User: What chemical problem does this site on the PH domain-containing protein pose for an antibody Fv?

Target: MERSTSAMKQEEWIKNLKLAIIKEDIESIASLIKTLDPHQGKLEEIRALLQEAIKIVSSKKESIAQDIKKLQRASKYIK

Starting Fv: VH: QVQLVESGAEVKKPGSSVKVSCKASGGSLSNYSISWVRQAPGRGLEWMGRFSFLLDYLNYAQNFPGRVTITADKSTSTVYMELRSLTSDDTAVYYCARDENGSGDDVWGQGTMVTVSS VL: AIRMTQSPSTLSASVGDRVTITCRASQTVYNSLAWYQQKPGKAPKLLIYDASKLQSGVPSRFSGSGSGTEFTLTISSLQPDDFATYYCQQLRISFPWTFGQGTRLEIK

Co-folded model of the target and the binder:
């Protein structure tokens, strides 16, 4: 039951990140990356989503872009 | 390693439609996108649109208004591009290509020649 | 749409030459720029992604540089296999994505 609840939270997080990417919502992307939980699996999908997110937040949001790059590098090694 | 195999060459009459398929083998497309790119004989590359399996989302080029439909069958890892109201200007090779989510097209289909003539 | 302009349109060079091809964008594409090589009758081949990153399996004589609106592809010592047409492509998330018109590199 606790595992099921945690999996539902991650699925909702992934869904919200996909919507933020589609809408090009930089503020939502910034909020969501602060709450990434790498212990719940799906690292390949999350890594692909972060690749899309970095394209949205590019040079004008450098601090957010650097945070996303750190997560991309970390997800590479967790594999 | 992923390979993209496109459907065979087509000869079409003006005013008709063509539907080209692109099937992936040797890997999953679930975290990738498929773009459609065409090239008229002796001409450059022209991006037509993409389907993102990752986002379940479509984007189209503006210079084909209402003429292009891209669809996907996730169960067979197949993407289709349909071009309607064909003219001789649509004679081209049609490529599908896998995109690493905005980083570039690293795997290409062999191309599908579509010839539009009376 | 973001217009991509390559220069030169045709380039004649000899084996061993250093070759530079330029791609200019009508507005910033940040580092979302790819370079492709295409030989007659073949699909394009990805050389460079994210402006400067070398694709796996591409010889190290190929390099990319630039950001924003101006980008270059450099071949440090031209080989016989490098005579082809080269395209840049911008892949900024603000669709549509667009290609440059191409640069034909031919033997002098």
């Amino acid at each position: 039951m606790e595992r099921s609840t945690s999996a539902m939270k991650q699925e909702e997080w992934i869904k919200n990140l996909k919507l933020a990417i589609i809408k090009e919502d930089i503020e939502s992307i910034a909020s969501l990356i602060k709450t990434l939980d790498p212990h719940q699996g799906k690292l390949e999908e999350i890594r692909a989503l972060l690749q899309e997110a970095i394209k949205i937040v590019s040079s004008k949001k450098e601090s957010i872009a650097q945070d996303i790059k750190k997560l991309q590098r970390a997800s590479k090694y967790i594999k | 390693q992923v390979q993209l195999v496109e459907s065979g060459a087509e000869v079409k009459k003006p005013g008709s439609s063509v539907k080209v398929s692109c099937k992936a083998s040797g890997g999953s497309l679930s975290n990738y996108s498929i773009s459609w790119v065409r090239q008229a004989p002796g001409r450059g590359l022209e991006w037509m649109g993409r389907f993102s399996f990752l986002l379940d989302y479509l984007n189209y080029a503006q210079n084909f208004p209402g003429r292009v439909t891209i669809t996907a069958d996730k169960s067979t890892s197949t993407v289709y591009m349909e071009l309607r109201s064909l003219t001789s200007d649509d004679t081209a090779v049609y490529y599908c290509a896998r995109d690493e989510n905005g980083s570039g097209d690293d795997v290409w289909g062999q191309g599908t020649m579509v010839t539009v003539s009376s | 749409a973001i217009r991509m302009t390559q220069s030169p349109s045709t380039l004649s060079a000899s084996v061993g030459d250093r070759v530079t091809i330029t791609c200019r964008a009508s507005q910033t594409v940040y580092n979302s720029l790819a370079w492709y090589q295409q030989k007659p009758g073949k699909a394009p081949k990805l050389l460079i992604y994210d402006a400067s990153k070398l694709q796996s399996g591409v010889p190290s004589r190929f390099s990319g540089s630039g950001s924003g609106t101006e980008f270059t592809l450099t071949i440090s010592s031209l080989q016989p296999d490098d005579f082809a047409t080269y395209y840049c492509q911008q892949l900024r998330i603000s669709f549509p994505w667009t290609f440059g018109q191409g640069t034909r590199l031919e033997i002098k």

Model: The site is mostly helical, with hydrophobic side chains set among glutamates and lysines. A binder has to cover the nonpolar surface without burying unpaired charges. All structures and outcomes here are computed, and none has been tested experimentally. Numbering is sequential along each chain, and the template is the best design so far.

User: Heavy Tyr57 in CDR-H2 rests on target Ile22, and heavy Asn101 in CDR-H3 on target Glu52. What does heavy p.Tyr57Leu + p.Asn101Lys do?

Model: The design is predicted to bind worse. It has no reliable pose, so contacts cannot show which mutation is responsible.

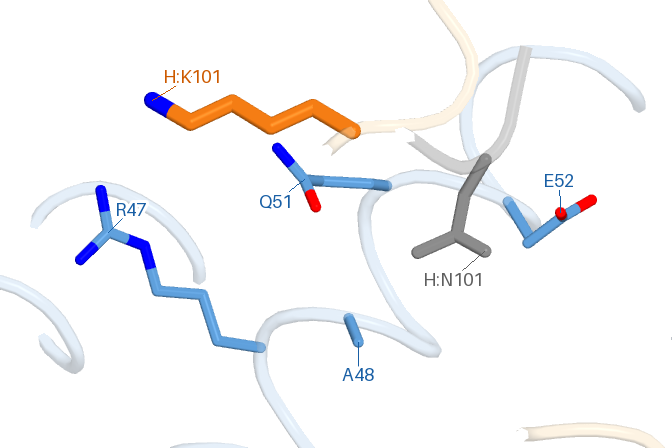
Heavy p.Asn101Lys overlaid on the template's pose near target Gln51 and Glu52, with the old side chain gray, the new orange and target residues blue. These views use one predicted model apiece and draw its polar contacts as dashes; the discussion ignores those that don't recur across predictions.

User: And heavy p.Leu54Arg + p.Asn101Asp? Leu54, in CDR-H2, touches target Ala48 and Leu49 and makes a backbone hydrogen bond to target Lys18.

Model: Predicted affinity falls, and the pose is uncertain. Arginine may suit that nonpolar patch poorly, or aspartate may repel target Glu52.

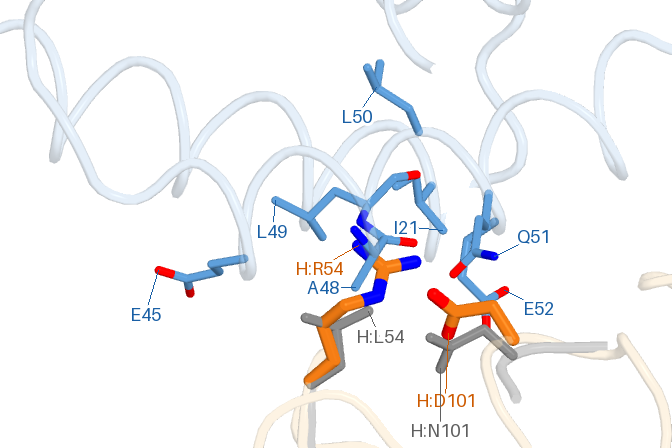
Heavy p.Leu54Arg + p.Asn101Asp overlaid on the template's pose near target Ala48, Leu49 and Glu52.

User: Light Ser32 in CDR-L1 grazes target Lys55, and light Ser94 in CDR-L3 grazes target Glu24. What about light p.Ser32Tyr + p.Ser94Phe?

Model: The pair is predicted to impair binding. No dependable pose emerges; perhaps one or both rings lack room.

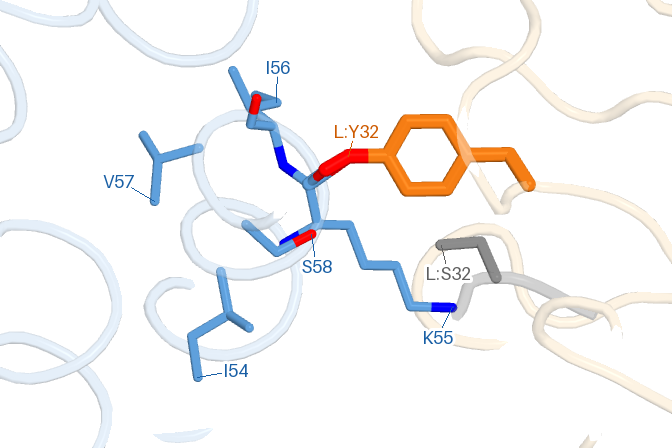
Light p.Ser32Tyr beside target Ile54, Lys55 and Ser58.

User: What does heavy p.Asn101Ala do to the residue against target Glu52?

Model: Predicted binding is stronger, and this becomes the template. Ala101 packs against target Gln51 and Glu52, and its backbone hydrogen-bonds to target Lys55, though heavy Asn31 leaves target Glu45. The smaller side chain probably lets the loop settle closer.

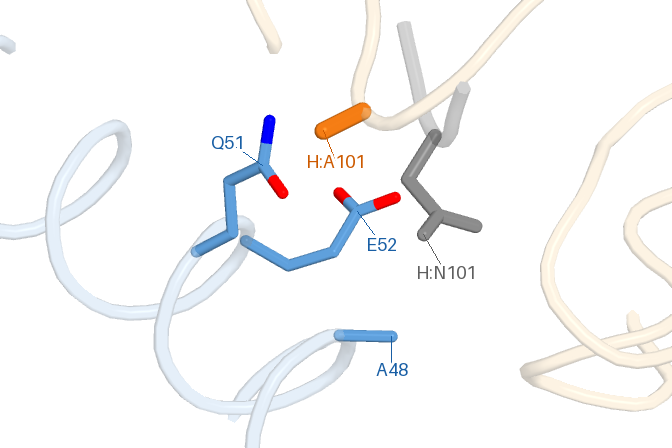
Heavy p.Asn101Ala beside target Ala48, Gln51 and Glu52.

User: Light Tyr30 in CDR-L1 lies along target Ser59, Glu62 and Ser63, hydrogen-bonding to both serines. How does light p.Tyr30Leu fare?

Model: Predicted affinity is about the same, so the template stays. Leucine still touches target Ser59 and Glu62, suggesting that the lost hydrogen bonds add little.

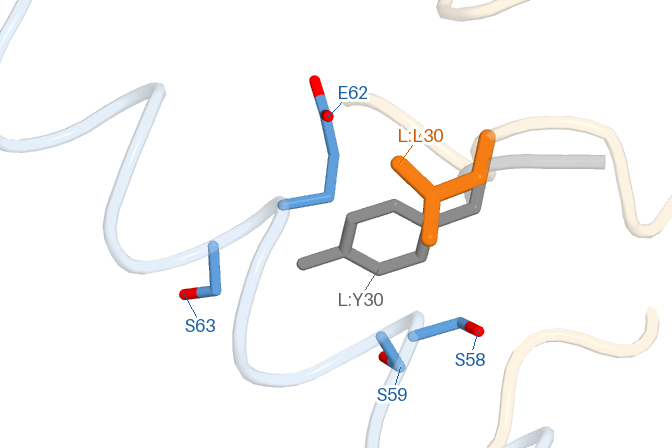
Light p.Tyr30Leu beside target Ser59, Glu62 and Ser63.

User: And heavy p.Asn31Val + light p.Tyr30Arg? Besides that tyrosine, this replaces a CDR-H1 asparagine touching target Ala48.

Model: The modelled interaction gets stronger, and both mutations enter the template. Val31 covers target Glu44 and Ala48, while Arg30 only brushes target Ser58 and Ser59. Valine's nonpolar packing is a plausible reason, but this design cannot separate the two.

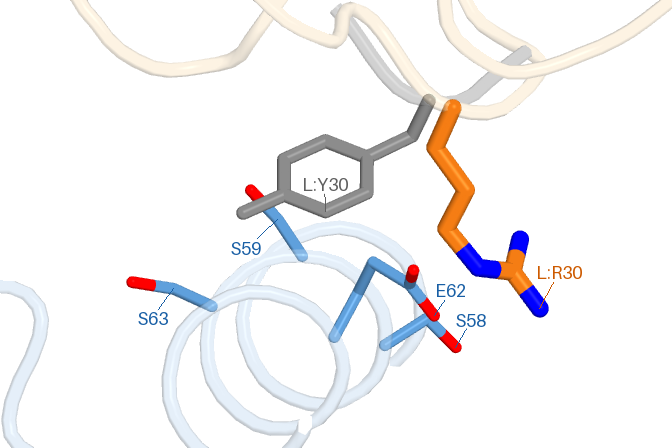
Light p.Tyr30Arg beside target Ser58, Ser59 and Glu62.

User: Heavy Leu58 in CDR-H2 has no lasting target contact. What about heavy p.Leu58Ile?

Model: Predicted binding is essentially unchanged, and the template stands. Isoleucine makes no stable contact either.

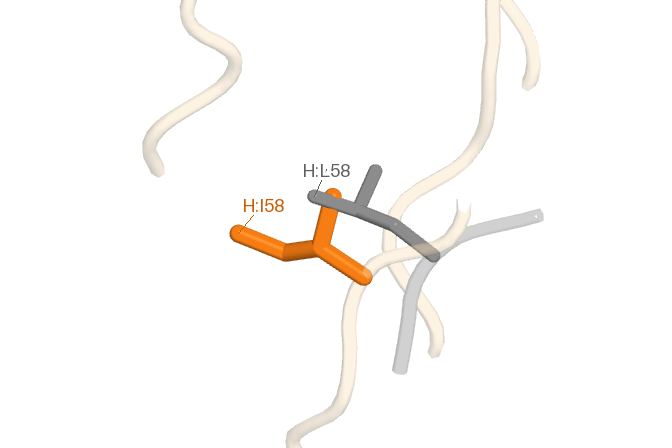
Heavy p.Leu58Ile, with no target residue near enough to draw.

User: Heavy Val31 covers target Glu44 and Ala48, and heavy Ser103 in CDR-H3 skims target Lys55. What follows from heavy p.Val31Tyr + p.Ser103Trp?

Model: Predicted affinity falls sharply. Tyr31 adds target Glu45, while Trp103 hydrogen-bonds to target Gln51 and leans on target Ile54 and Lys55. That lysine gains a hydrogen bond from light Ser32 but loses its salt bridge to light Asp50 in CDR-L2. The added bulk may disrupt a charge pair worth more than the new packing.

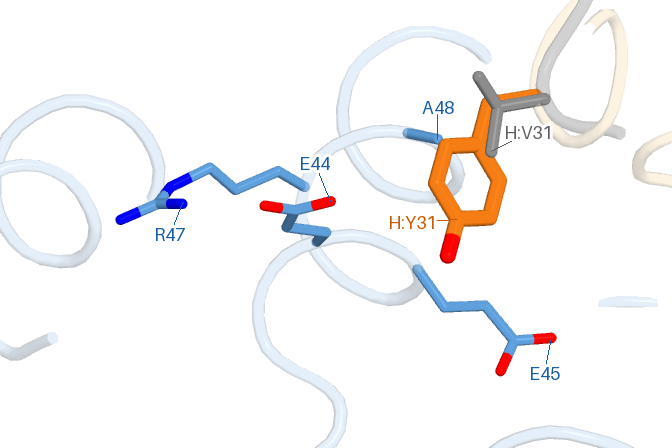
Heavy p.Val31Tyr beside target Glu44, Glu45 and Ala48.

User: Heavy Leu55 in CDR-H2 sits against target Lys18, Ile21 and Ile22, and heavy Gly102 in CDR-H3 just reaches target Lys55. What about heavy p.Leu55Trp + p.Gly102Asp?

Model: This design is predicted to bind much worse, with no trustworthy pose. Tryptophan may overfill the patch, or the loop may need glycine's flexibility.

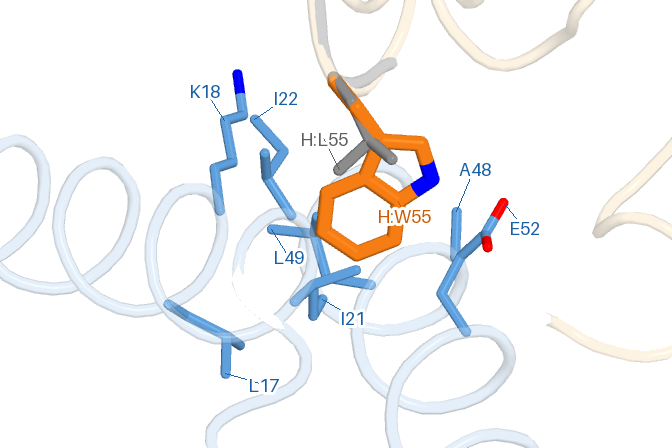
Heavy p.Leu55Trp overlaid on the template's pose near target Lys18, Ile21 and Ile22.

User: Heavy Glu100 in CDR-H3 forms a salt bridge with target Arg47, and light Ile93 in CDR-L3 touches target Ile56. What does heavy p.Glu100Lys + light p.Ile93Pro do?

Model: Together they are predicted to improve binding, and both are carried forward. Lys100 gives up the bridge and only grazes target Ala48 and Gln51. Pro93 packs against target Lys55 and Ile56, and heavy Ala101 recovers its backbone bond to that lysine. Proline may steady the loop, or the positive charge may suit the glutamate-rich helix.

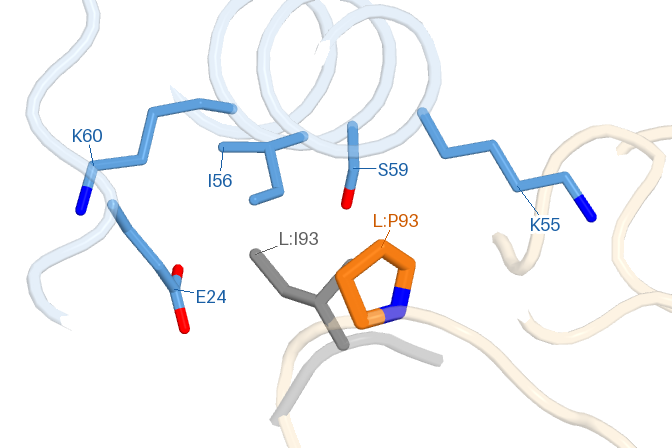
Light p.Ile93Pro beside target Glu24, Lys55 and Ile56.

User: And heavy p.Leu54Asp + p.Ala101Glu? The leucine covers target Ala48 and Leu49, and the alanine target Gln51 and Glu52.

Model: The modelled interaction gets far weaker, and the pose cannot be trusted. Two carboxylates replace nonpolar contacts near target Glu45 and Glu52, so repulsion and the cost of shedding water are likely causes.

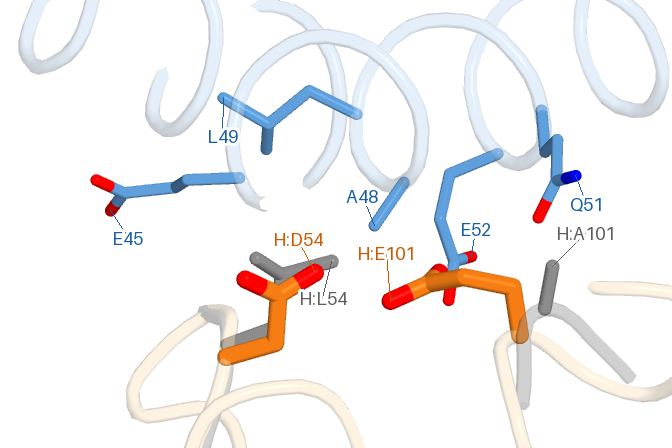
Heavy p.Leu54Asp + p.Ala101Glu overlaid on the template's pose near target Glu45, Leu49 and Glu52.

User: What about heavy p.Leu55Ile, against target Lys18, Ile21 and Ile22?

Model: Predicted affinity holds roughly level, so leucine stays. Isoleucine keeps all three contacts, though heavy Ala101 slips off target Glu52. The patch seems to accept either branching pattern.

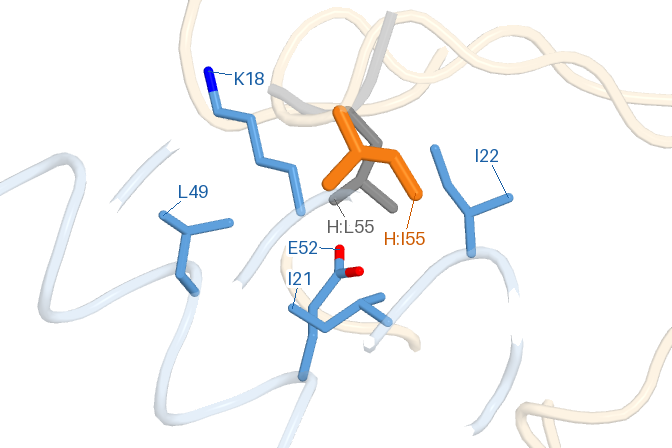
Heavy p.Leu55Ile beside target Lys18, Ile21 and Ile22.

User: And heavy p.Leu55Lys + light p.Ser94Thr? The leucine covers that same patch, and the serine now hydrogen-bonds to target Glu24.

Model: Predicted binding is much weaker. Thr94 keeps the hydrogen bond. The new lysine stays on target Ile21 and Ile22 and forms a salt bridge with target Glu52, but leaves target Lys18. Placing charge on a hydrophobic patch probably costs more than the bridge returns, although threonine may contribute.

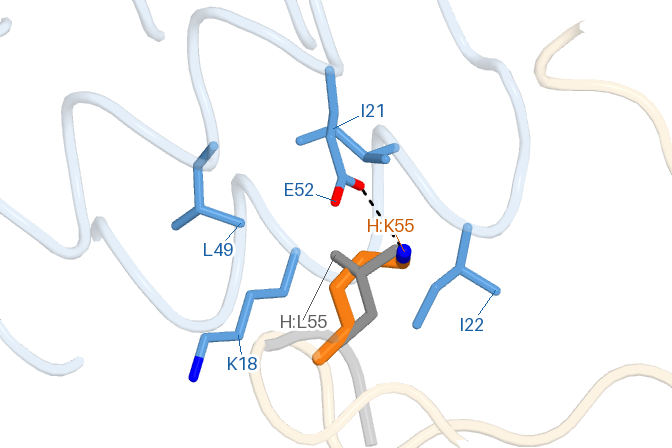
Heavy p.Leu55Lys beside target Ile21, Ile22 and Glu52.

User: Light Arg30 now touches and hydrogen-bonds to target Ser58. How does light p.Arg30Tyr compare?

Model: Predicted binding hardly changes, and arginine remains. Tyrosine packs against target Ser59 and Glu62 and hydrogen-bonds to the serine's backbone. This tolerance suggests that heavy Val31 supplied the gain when it arrived with Arg30.

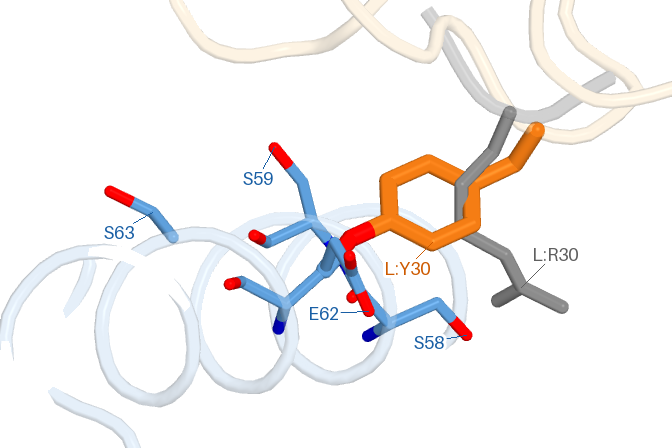
Light p.Arg30Tyr beside target Ser58, Ser59 and Glu62.

User: What about heavy p.Val31Gly + light p.Pro93Ile? The valine rests on target Glu44 and Ala48, the proline on target Lys55 and Ile56.

Model: Predicted affinity drops steeply. Gly31 makes no lasting contact, and Ile93 shifts to target Glu24. Light Arg30 leaves target Ser58 and, like light Arg92, forms a salt bridge with that glutamate. Losing both packing contacts seems to let the binder shift, with neither mutation isolated as the cause.

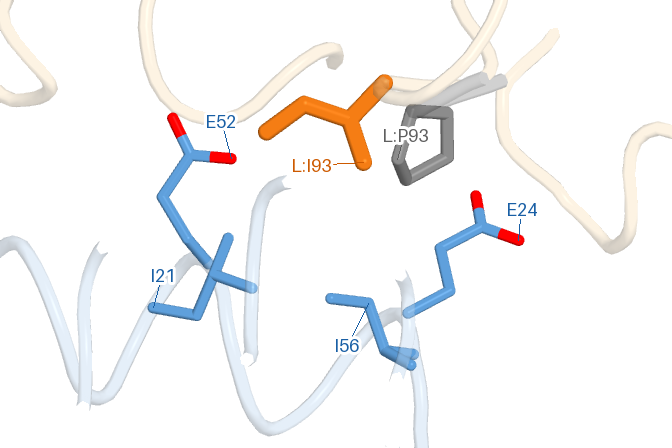
Light p.Pro93Ile near target Glu24 and Ile56, with the old binder overlaid on the new pose.

User: Which design is best overall?

Model: It is the template carrying heavy p.Asn31Val + p.Glu100Lys + p.Asn101Ala and light p.Tyr30Arg + p.Ile93Pro. It is predicted to bind far better than the start, with a confidently modelled interface.

Its sequence: VH: QVQLVESGAEVKKPGSSVKVSCKASGGSLSVYSISWVRQAPGRGLEWMGRFSFLLDYLNYAQNFPGRVTITADKSTSTVYMELRSLTSDDTAVYYCARDKAGSGDDVWGQGTMVTVSS VL: AIRMTQSPSTLSASVGDRVTITCRASQTVRNSLAWYQQKPGKAPKLLIYDASKLQSGVPSRFSGSGSGTEFTLTISSLQPDDFATYYCQQLRPSFPWTFGQGTRLEIK

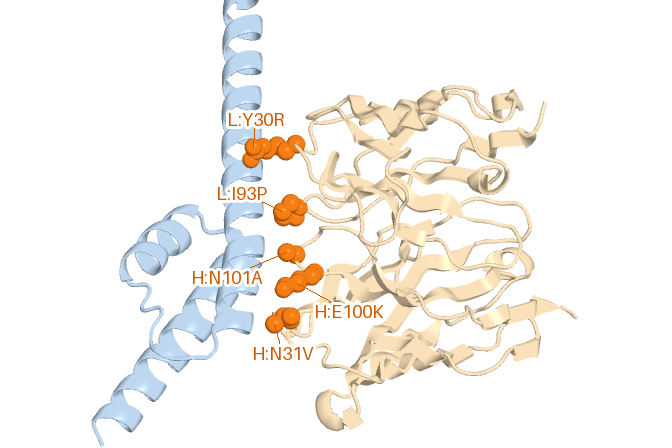
The final complex, target pale blue and binder pale orange, with side chains that differ from the start as orange spheres.

User: What does this target want from a binder?

Model: The predictions favor compact nonpolar packing: heavy Leu54 on target Ala48 and Leu49, leucine or isoleucine at heavy 55 on target Ile21 and Ile22, and heavy Val31 on target Glu44 and Ala48. Heavy Tyr57 adds cover on target Ile22, and light Pro93 on target Ile56.

They also favor small residues at heavy 101 and 102, whose backbones hydrogen-bond to target Lys55 while light Asp50 pairs with its charge. Light Ser94 supplies a hydroxyl for target Glu24. Light 30 tolerates several side chains, and heavy 58 either leucine or isoleucine.

They disfavor charge at heavy 54, 55 and 101, and bulky rings crowding target Lys55, though that evidence comes from paired mutations. An extra salt bridge or a larger contact surface does not by itself strengthen predicted binding.